# Reviewing a helical minibinder against a Geobacillus cytosolic protein

A proline at the end of a strand is the landmark of this site on the target, a cytosolic protein from Geobacillus. An isoleucine and a tyrosine lie near it, and a lysine and a glutamine follow on a helix. An acidic loop forms another part of the surface. The binder is a 69-residue minibinder that meets the site with two helices.

Target sequence: MEGARMIIALVIDEQENVVSIMEGAIIRLYDTDSQTYEDYPNIAKQQQEGRRSAVLRFAKEKGADAFAAPPNTFCERSYAQAVEQHVQFYLLGHPISFREFEKRWQNGSLSSSDRLPAETIVPS

Starting binder sequence: NQLERRLRTTQLIIIFDIQDIKEIIEKAKNSKSGKLSESDKKQIIELLKEIIRLERVVREIKKEIAKQQ

Predicted complex (target, then binder):
């Protein structure tokens, strides 16, 4: 059983910063094994309701095991869905560049959790 | 190399914005009316404005890269 590979979803703006789901135009799927990524349009722009949930569903469909994001990326509804689907969260204290995310991943300085602090979840 | 990453990301966003416009037009062609709604027209205008802005950003990044060579 090959358990080392992980696909981490995150959202990128035009300045290559890892930002919340609502703030970037790119959904990036980072493959921890190959240390490469694939970029997709952030489909949240096409939704009137359930934007965060739609992005989560898209990421899971593409094989994401985890989501890396700053505080206030998930609302109550999307957070509940992520927990139900056993998504691992890499909470960033604030937006950081993707290069800084890569460094933290490679250094082992990112901590995952199956839960997020309540203060980081946007009320529905 | 960070400038090169920003260039590629910005160019990709432009491509995605163009694809969004194409999808709006195709959906309208397949709708009951066959016409763009006022909401569709507004969305297309906003996407075009973003594309114009991002094209300027692309030119600025390319200029910066050229200075470093």
């Amino acid at each position: 059983m090959e358990g080392a590979r992980m696909i981490i979803a995150l959202v990128i703006d035009e300045q290559e910063n890892v930002v919340s789901i609502m703030e970037g135009a790119i959904i990036r799927l980072y493959d921890t094994d190959s240390q490469t990524y694939e970029d997709y349009p952030n489909i949240a722009k096409q939704q009137q309701e359930g934007r965060r949930s739609a992005v989560l569903r898209f990421a899971k469909e593409k094989g994401a095991d985890a989501f890396a994001a700053p505080p206030n990326t998930f609302c109550e509804r999307s957070y509940a869905q992520a927990v139900e689907q056993h998504v691992q969260f890499y909470l960033l204290g604030h937006p950081i560049s993707f290069r800084e995310f890569e460094k933290r991943w490679q250094n082992g300085s990112l901590s995952s959790s199956d839960r997020l602090p309540a203060e980081t979840i946007v009320p529905s | 190399n960070q400038l090169e990453r920003r260039l590629r990301t910005t160019q990709l966003i432009i491509i995605f914005d163009i694809q969004d416009i194409k999808e709006i037009i195709e959906k309208a062609k397949n709708s009951k009316s066959g016409k763009l709604s006022e909401s569709d027209k507004k969305q297309i205008i906003e996407l075009l404005k973003e594309i114009i802005r991002l094209e300027r950003v692309v030119r600025e990044i390319k200029k910066e890269i050229a200075k470093q060579q």

None of these binders has been made or assayed, so every structure and binding effect is a computed prediction.

In the starting model, the binder's first helix lays F16 against target I26, Y40 and the proline, P41, while binder I13 rests on target E14, A25 and I26. Further along, binder D17 pairs with target K45, and binder D20 and E23 hydrogen-bond to target Q46. The second helix brings R53 and L54 to target E14. Each variant is compared with the parent sequence, meaning the best design at that point.

## R5→Y and E23→N

Together, R5→Y and E23→N are predicted to diminish binding. Near the start of the first helix, R5 lies against target F98 and forms a salt bridge with target E102. The uncharged tyrosine settles against target E16 and R99 instead. The shorter N23 loses the hydrogen bond to target Q46, and binder T9 trades its bond to target E16 for contact with E14. Either mutation could be responsible, and neither is kept.

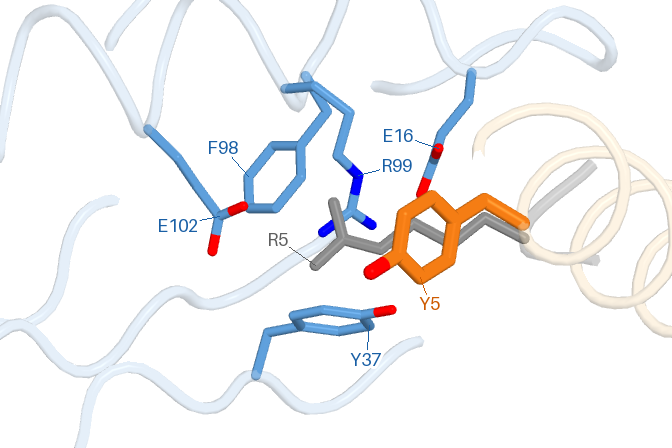
Binder R5→Y near target E16, F98, R99 and E102, with the old side chain gray, the new one orange and target residues blue. Only one of the repeated predictions is pictured each time, with dashes for its possible hydrogen bonds; the text counts only contacts that most of the models share.

## T9→F and E50→V

The pairing of T9→F with E50→V is predicted to be severely damaging. In the parent sequence, T9 on the first helix hydrogen-bonds to target E16, and E50 on the second only grazes target K45. The variant cannot be placed reliably on the target, so its contacts are unknown. A phenyl ring may be too bulky beside the acidic loop, or valine may remove a useful attraction to the lysine. Both mutations are dropped.

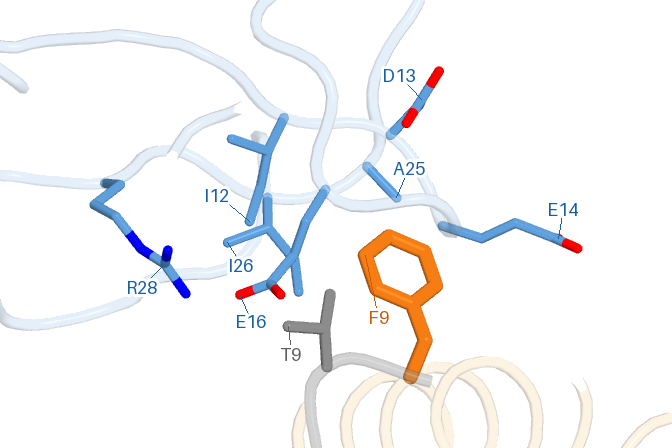
Binder T9→F with target D13, E14, E16 and I26 among its neighbors.

## R6→H and F16→V

Predicted binding falls sharply with R6→H and F16→V, both on the first helix. R6 only skims target E14, Q15 and E16, whereas F16 covers target I26, Y40 and P41. No dependable binding geometry emerges for the variant. A small, branched valine probably cannot span the surface that the ring covers, although the histidine may contribute to the loss. The parent sequence stands.

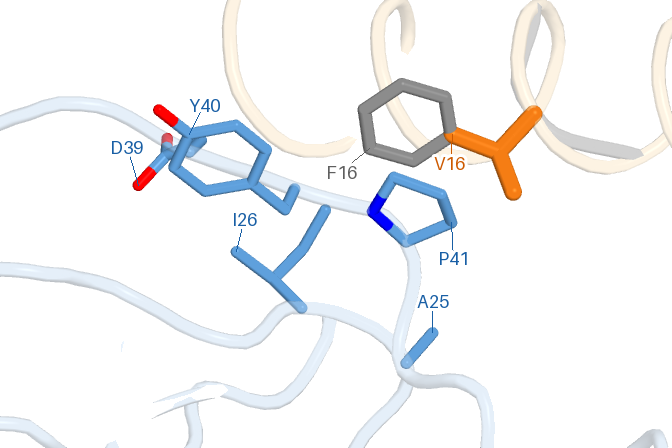
Binder F16→V, laid onto the parent's pose, beside target I26, Y40 and P41.

## I13→Y and F16→W

Introducing I13→Y and F16→W is predicted to diminish binding greatly. The original residues sit about a helical turn apart and share target I26, with I13 also meeting target E14 and A25, and F16 meeting Y40 and P41. With both enlarged, the modelled complex is too uncertain to read. This patch may have little room for extra bulk, though the effect of each ring cannot be separated. Neither is retained.

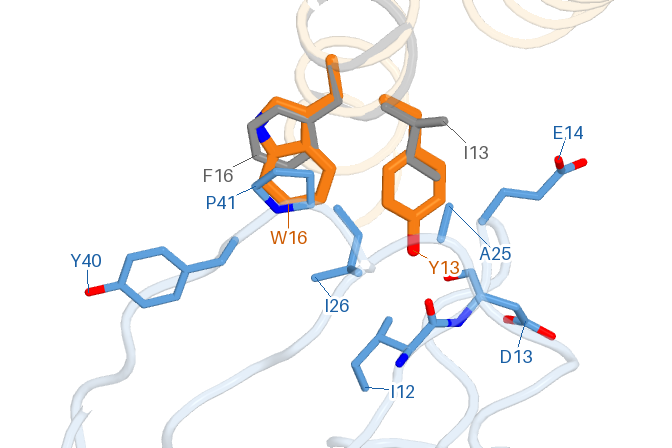
Binder I13→Y and F16→W, superposed on the parent's pose, with target E14, A25, I26, Y40 and P41.

## I13→A and L54→V

Two smaller side chains, from I13→A and L54→V, are predicted to be highly damaging. Binder I13 and L54 approach target E14 from different helices, and I13 also covers target A25 and I26. The variant has no trustworthy docked arrangement. Trimming these residues plausibly leaves gaps where nonpolar surface is otherwise buried, and the parent sequence keeps both originals.

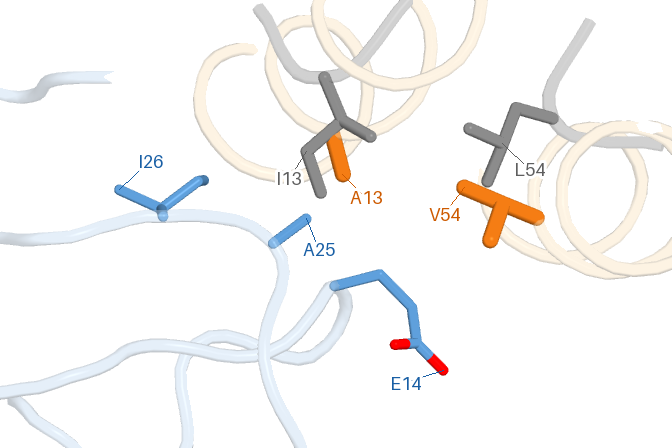
Binder I13→A and L54→V opposite target E14, A25 and I26.

## D20→F

On its own, D20→F is predicted to boost binding. The aspartate on the first helix offers a hydrogen bond to target Q46, while phenylalanine lies across target P41, K45 and Q46. Lysine and glutamine have polar tips, but their carbon stems can join a proline in supporting an aromatic ring. That added burial appears to outweigh both the lost hydrogen bond and a lost contact between binder R5 and target F98. F20 enters the parent sequence.

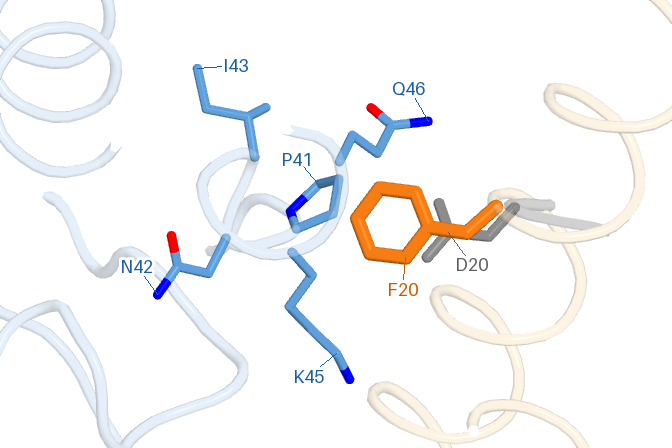
Binder D20→F beside target P41, N42, K45 and Q46.

## L12→Y and I13→S

The variant carrying L12→Y and I13→S is predicted to bind far more weakly. On the first helix, L12 normally leans on target D39, and I13 on target E14, A25 and I26. The prediction does not settle on a position for the mutated binder. Small, polar serine is probably a poor substitute for isoleucine, but the neighboring tyrosine could also interfere. The pair is discarded.

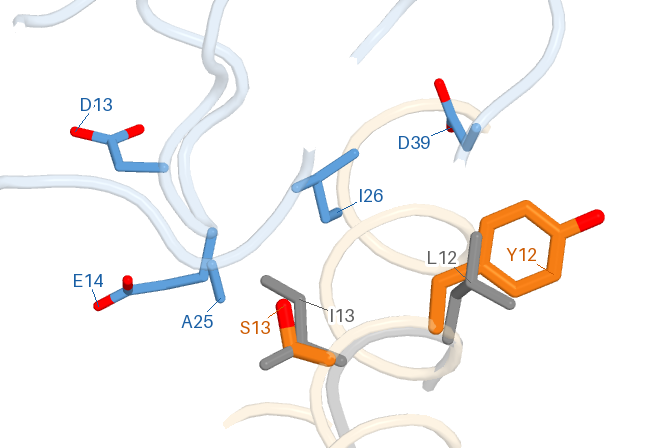
Binder L12→Y and I13→S with target E14, A25, I26 and D39.

## R53→K

The mutation R53→K is predicted to diminish binding. Lysine preserves the salt bridge from the second helix to target E14, while elsewhere binder T9 loses its hydrogen bond to target E16. These contacts do not clearly explain the result. Arginine's longer reach and flat guanidinium group may suit the glutamate better, and R53 stays.

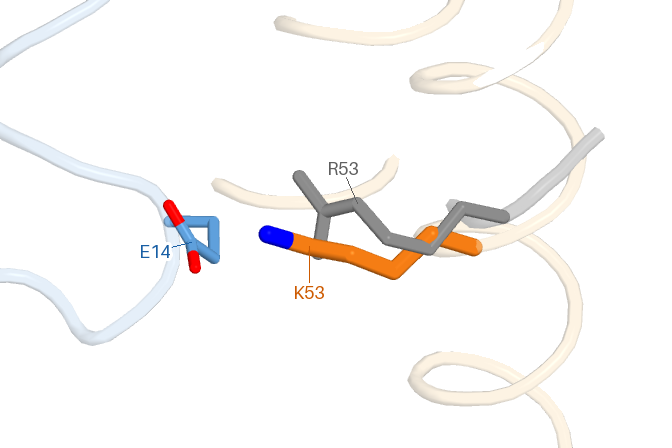
Binder R53→K facing target E14.

## T10→V and L47→Y

Combining T10→V with L47→Y is predicted to be advantageous. On the first helix, valine replaces threonine's hydroxyl with a methyl group and turns a glancing contact with target E14 into real packing. On the second, L47 hardly reaches target K45, but tyrosine hydrogen-bonds to that residue's backbone. Binder R6 also gains a bond to the backbone of target E14.

The bond from binder T9 to target E16 disappears, which suggests that it is dispensable. Either mutation may supply the benefit, and both join the parent sequence.

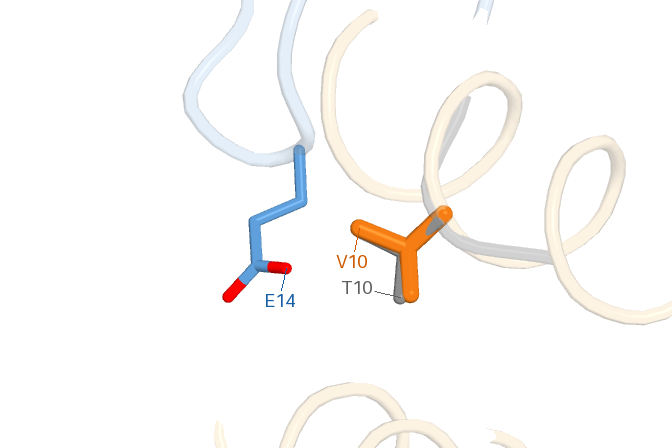
Binder T10→V next to target E14.

## R5→V and F20→Y

A large loss of binding is predicted for R5→V with F20→Y. Valine gives up the salt bridge to target E102 and barely reaches target E16. Tyrosine keeps the ring contacts with target P41, K45 and Q46 and adds a hydrogen bond to the backbone of target N42, while binder Q2 gains one to target R99.

The contacts alone do not account for so large a drop. Burying a hydroxyl can be costly, and valine is a poor helix former, but neither explanation is isolated here. The parent sequence is unchanged.

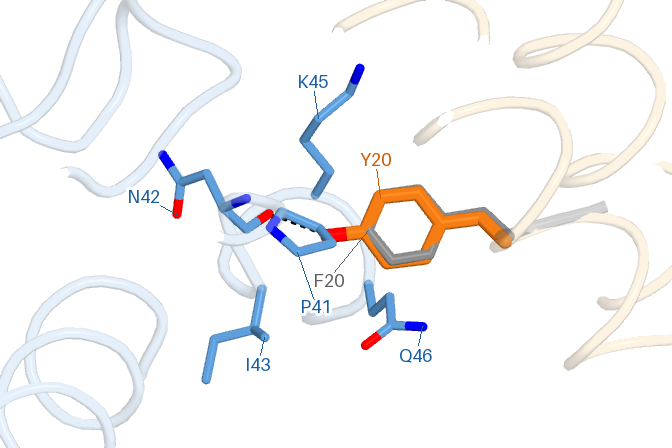
Binder F20→Y among target P41, N42, K45 and Q46.

## Q2→M and L12→K

Q2→M and L12→K are predicted to be tolerated, leaving binding about level. Methionine rests on target R99 just as glutamine does. Lysine maintains the contact with target D39 and adds a salt bridge to it, but also comes near the positive charge of target R28. Binder R5 similarly pairs with target E16 while approaching R28.

Binder F16 gains contact with target D39, whereas binder R6 and L54 lose their interactions with target E14. Gains and losses seem to cancel, and these first-helix mutations are not carried forward.

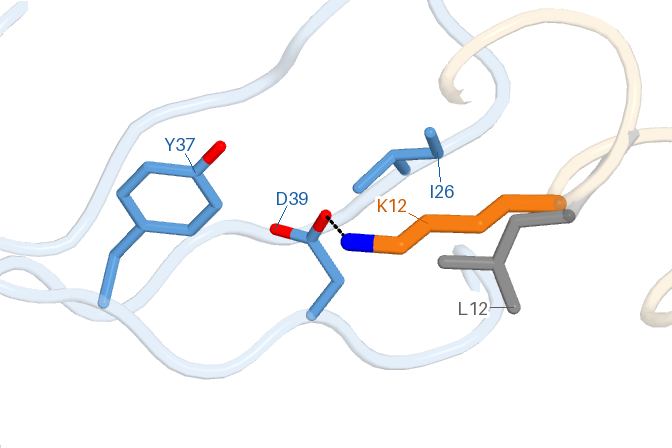
Binder L12→K near target I26, Y37 and D39.

## R5→D and S39→T

Predicted binding is essentially unchanged by R5→D and S39→T. Reversing the charge at binder position 5 exchanges a salt bridge with target E102 for one with target R99. Position 39, on the second helix, makes no lasting contact with either side chain. Binder R8 now pairs with target D39, close to the like-charged R28, and binder T9 regains its bond to target E16 as R6 loses its own to E14.

The target offers both charges near position 5, which may explain why the reversal is tolerated. The parent sequence remains as it is.

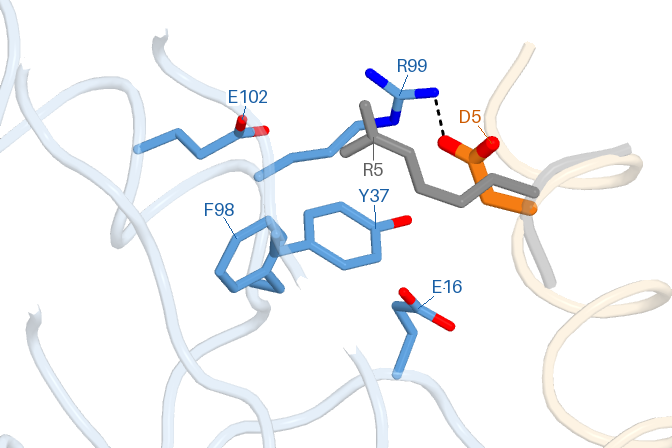
Binder R5→D with target E16, F98, R99 and E102.

## Q43→R and E46→S

On the second helix, Q43→R and E46→S are predicted to boost binding. Binder Q43 only brushes target K45, whereas the longer arginine hydrogen-bonds to target Q46. That glutamine also gains bonds from binder Y47 and the backbone of binder F20. Its amide can both donate and accept hydrogen bonds, so it can engage both helices.

Binder position 46 has no persistent target contact before or after, but removing its charge could help indirectly. Both mutations are adopted.

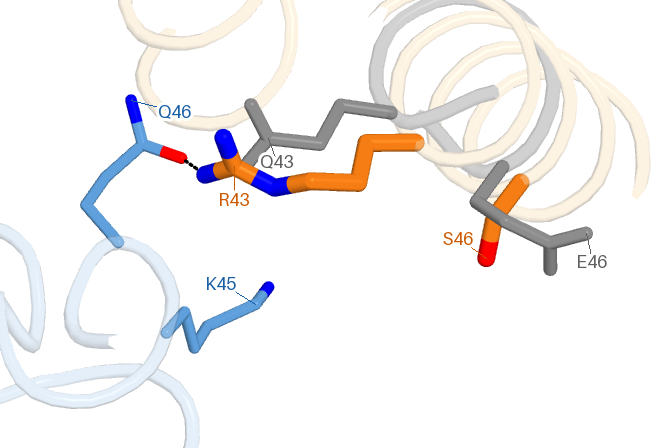
Binder Q43→R and E46→S alongside target K45 and Q46.

## F20→Q and L54→I

F20→Q together with L54→I is predicted to be very damaging. The parent's F20 covers target P41, K45 and Q46, and its L54 sits against target E14. The variant yields no credible bound structure. Losing the ring is a plausible cause, given the predicted gain from F20 alone, though isoleucine's different branching could also disturb packing. Neither mutation is kept.

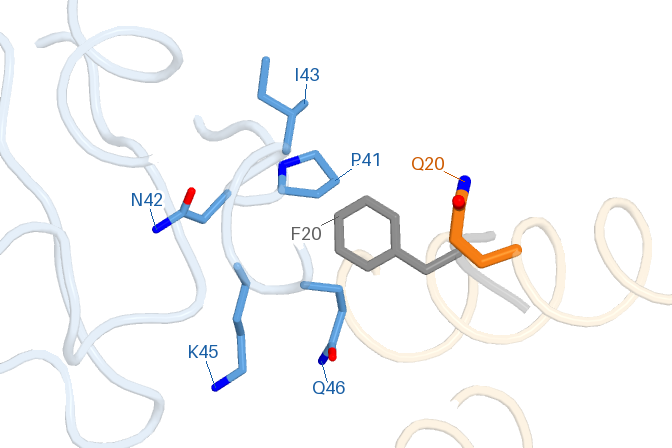
Binder F20→Q by target P41, K45 and Q46.

## R8→N and Y47→T

With R8→N and Y47→T, binding is predicted to diminish. Position 8 on the first helix has no stable target contact in either form. Threonine at position 47 scarcely reaches target K45, and the tyrosine's hydrogen bonds to the K45 backbone and to Q46 vanish.

Elsewhere, binder Q2, R6 and F20 lose interactions with target R99, E14 and P41, respectively. Binder T9 gains contact with target E14, and binder R5 pairs with target E16 near the repelling R28. The missing tyrosine is the likelier cause, though it is not isolated, and the parent sequence is retained.

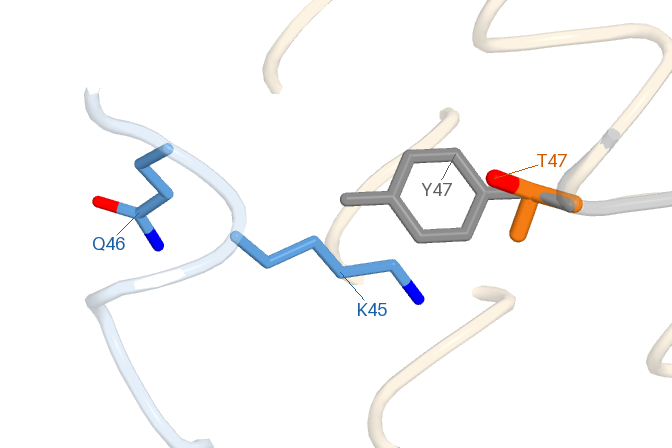
Binder Y47→T opposite target K45 and Q46.

## F16→R

The single mutation F16→R is predicted to diminish binding drastically. Phenylalanine's fit against target I26, Y40 and P41 gives way to a complex that cannot be modelled with confidence. A flexible, charged side chain is presumably ill suited to this largely nonpolar patch. Here the loss belongs to position 16 alone, and F16 stays.

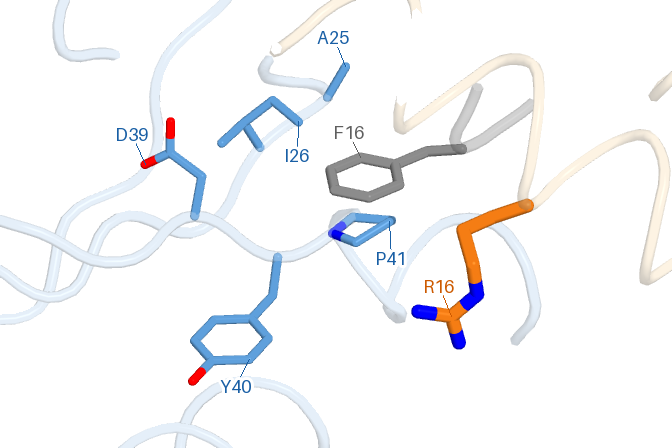
Binder F16→R with target I26, D39, Y40 and P41.

## The resulting design and what the target favors

The best design carries T10→V, D20→F, Q43→R, E46→S and L47→Y. It is predicted to bind far better than the starting binder, and its interface is modelled with confidence.

Final binder sequence: NQLERRLRTVQLIIIFDIQFIKEIIEKAKNSKSGKLSESDKKRIISYLKEIIRLERVVREIKKEIAKQQ

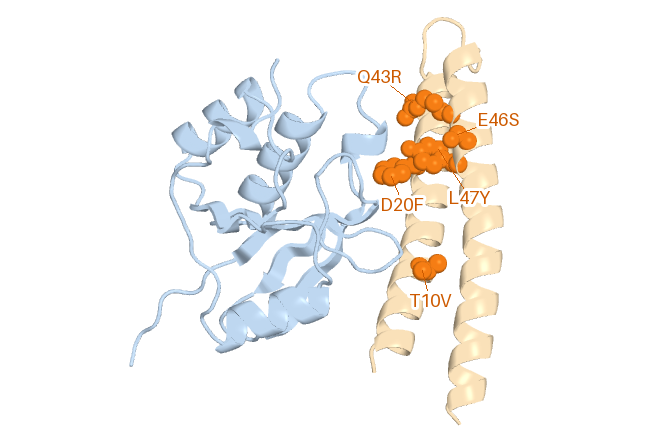
The whole final complex, with the target pale blue, the binder pale orange and side chains that differ from the start as orange spheres.

The predictions favor a nonpolar stripe along the binder's first helix: I13 on target A25 and I26, F16 on target I26, Y40 and P41, and F20 across target P41, K45 and Q46. Single mutations support phenylalanine at positions 16 and 20. The case for I13, and for L54 against target E14, rests on paired mutations, although every variant altering either fares much worse.

Around that stripe, the models favor long polar side chains. Binder R43 and Y47 join E23 in hydrogen-bonding to target Q46, binder D17 and E50 pair with target K45, and arginine is preferred over lysine at position 53, facing target E14. Binder V10 is less certain, since it arrives with Y47 and is not among the final model's steady contacts. Positions 2, 5 and 12 accept some substitutions without a predicted gain.

The predictions argue against putting arginine at position 16 and, less directly, against resizing residues 13 and 16, making residue 20 more polar or shortening Y47. Above all, they favor close nonpolar packing around target I26 and P41, bordered by polar partners for target E14, K45 and Q46.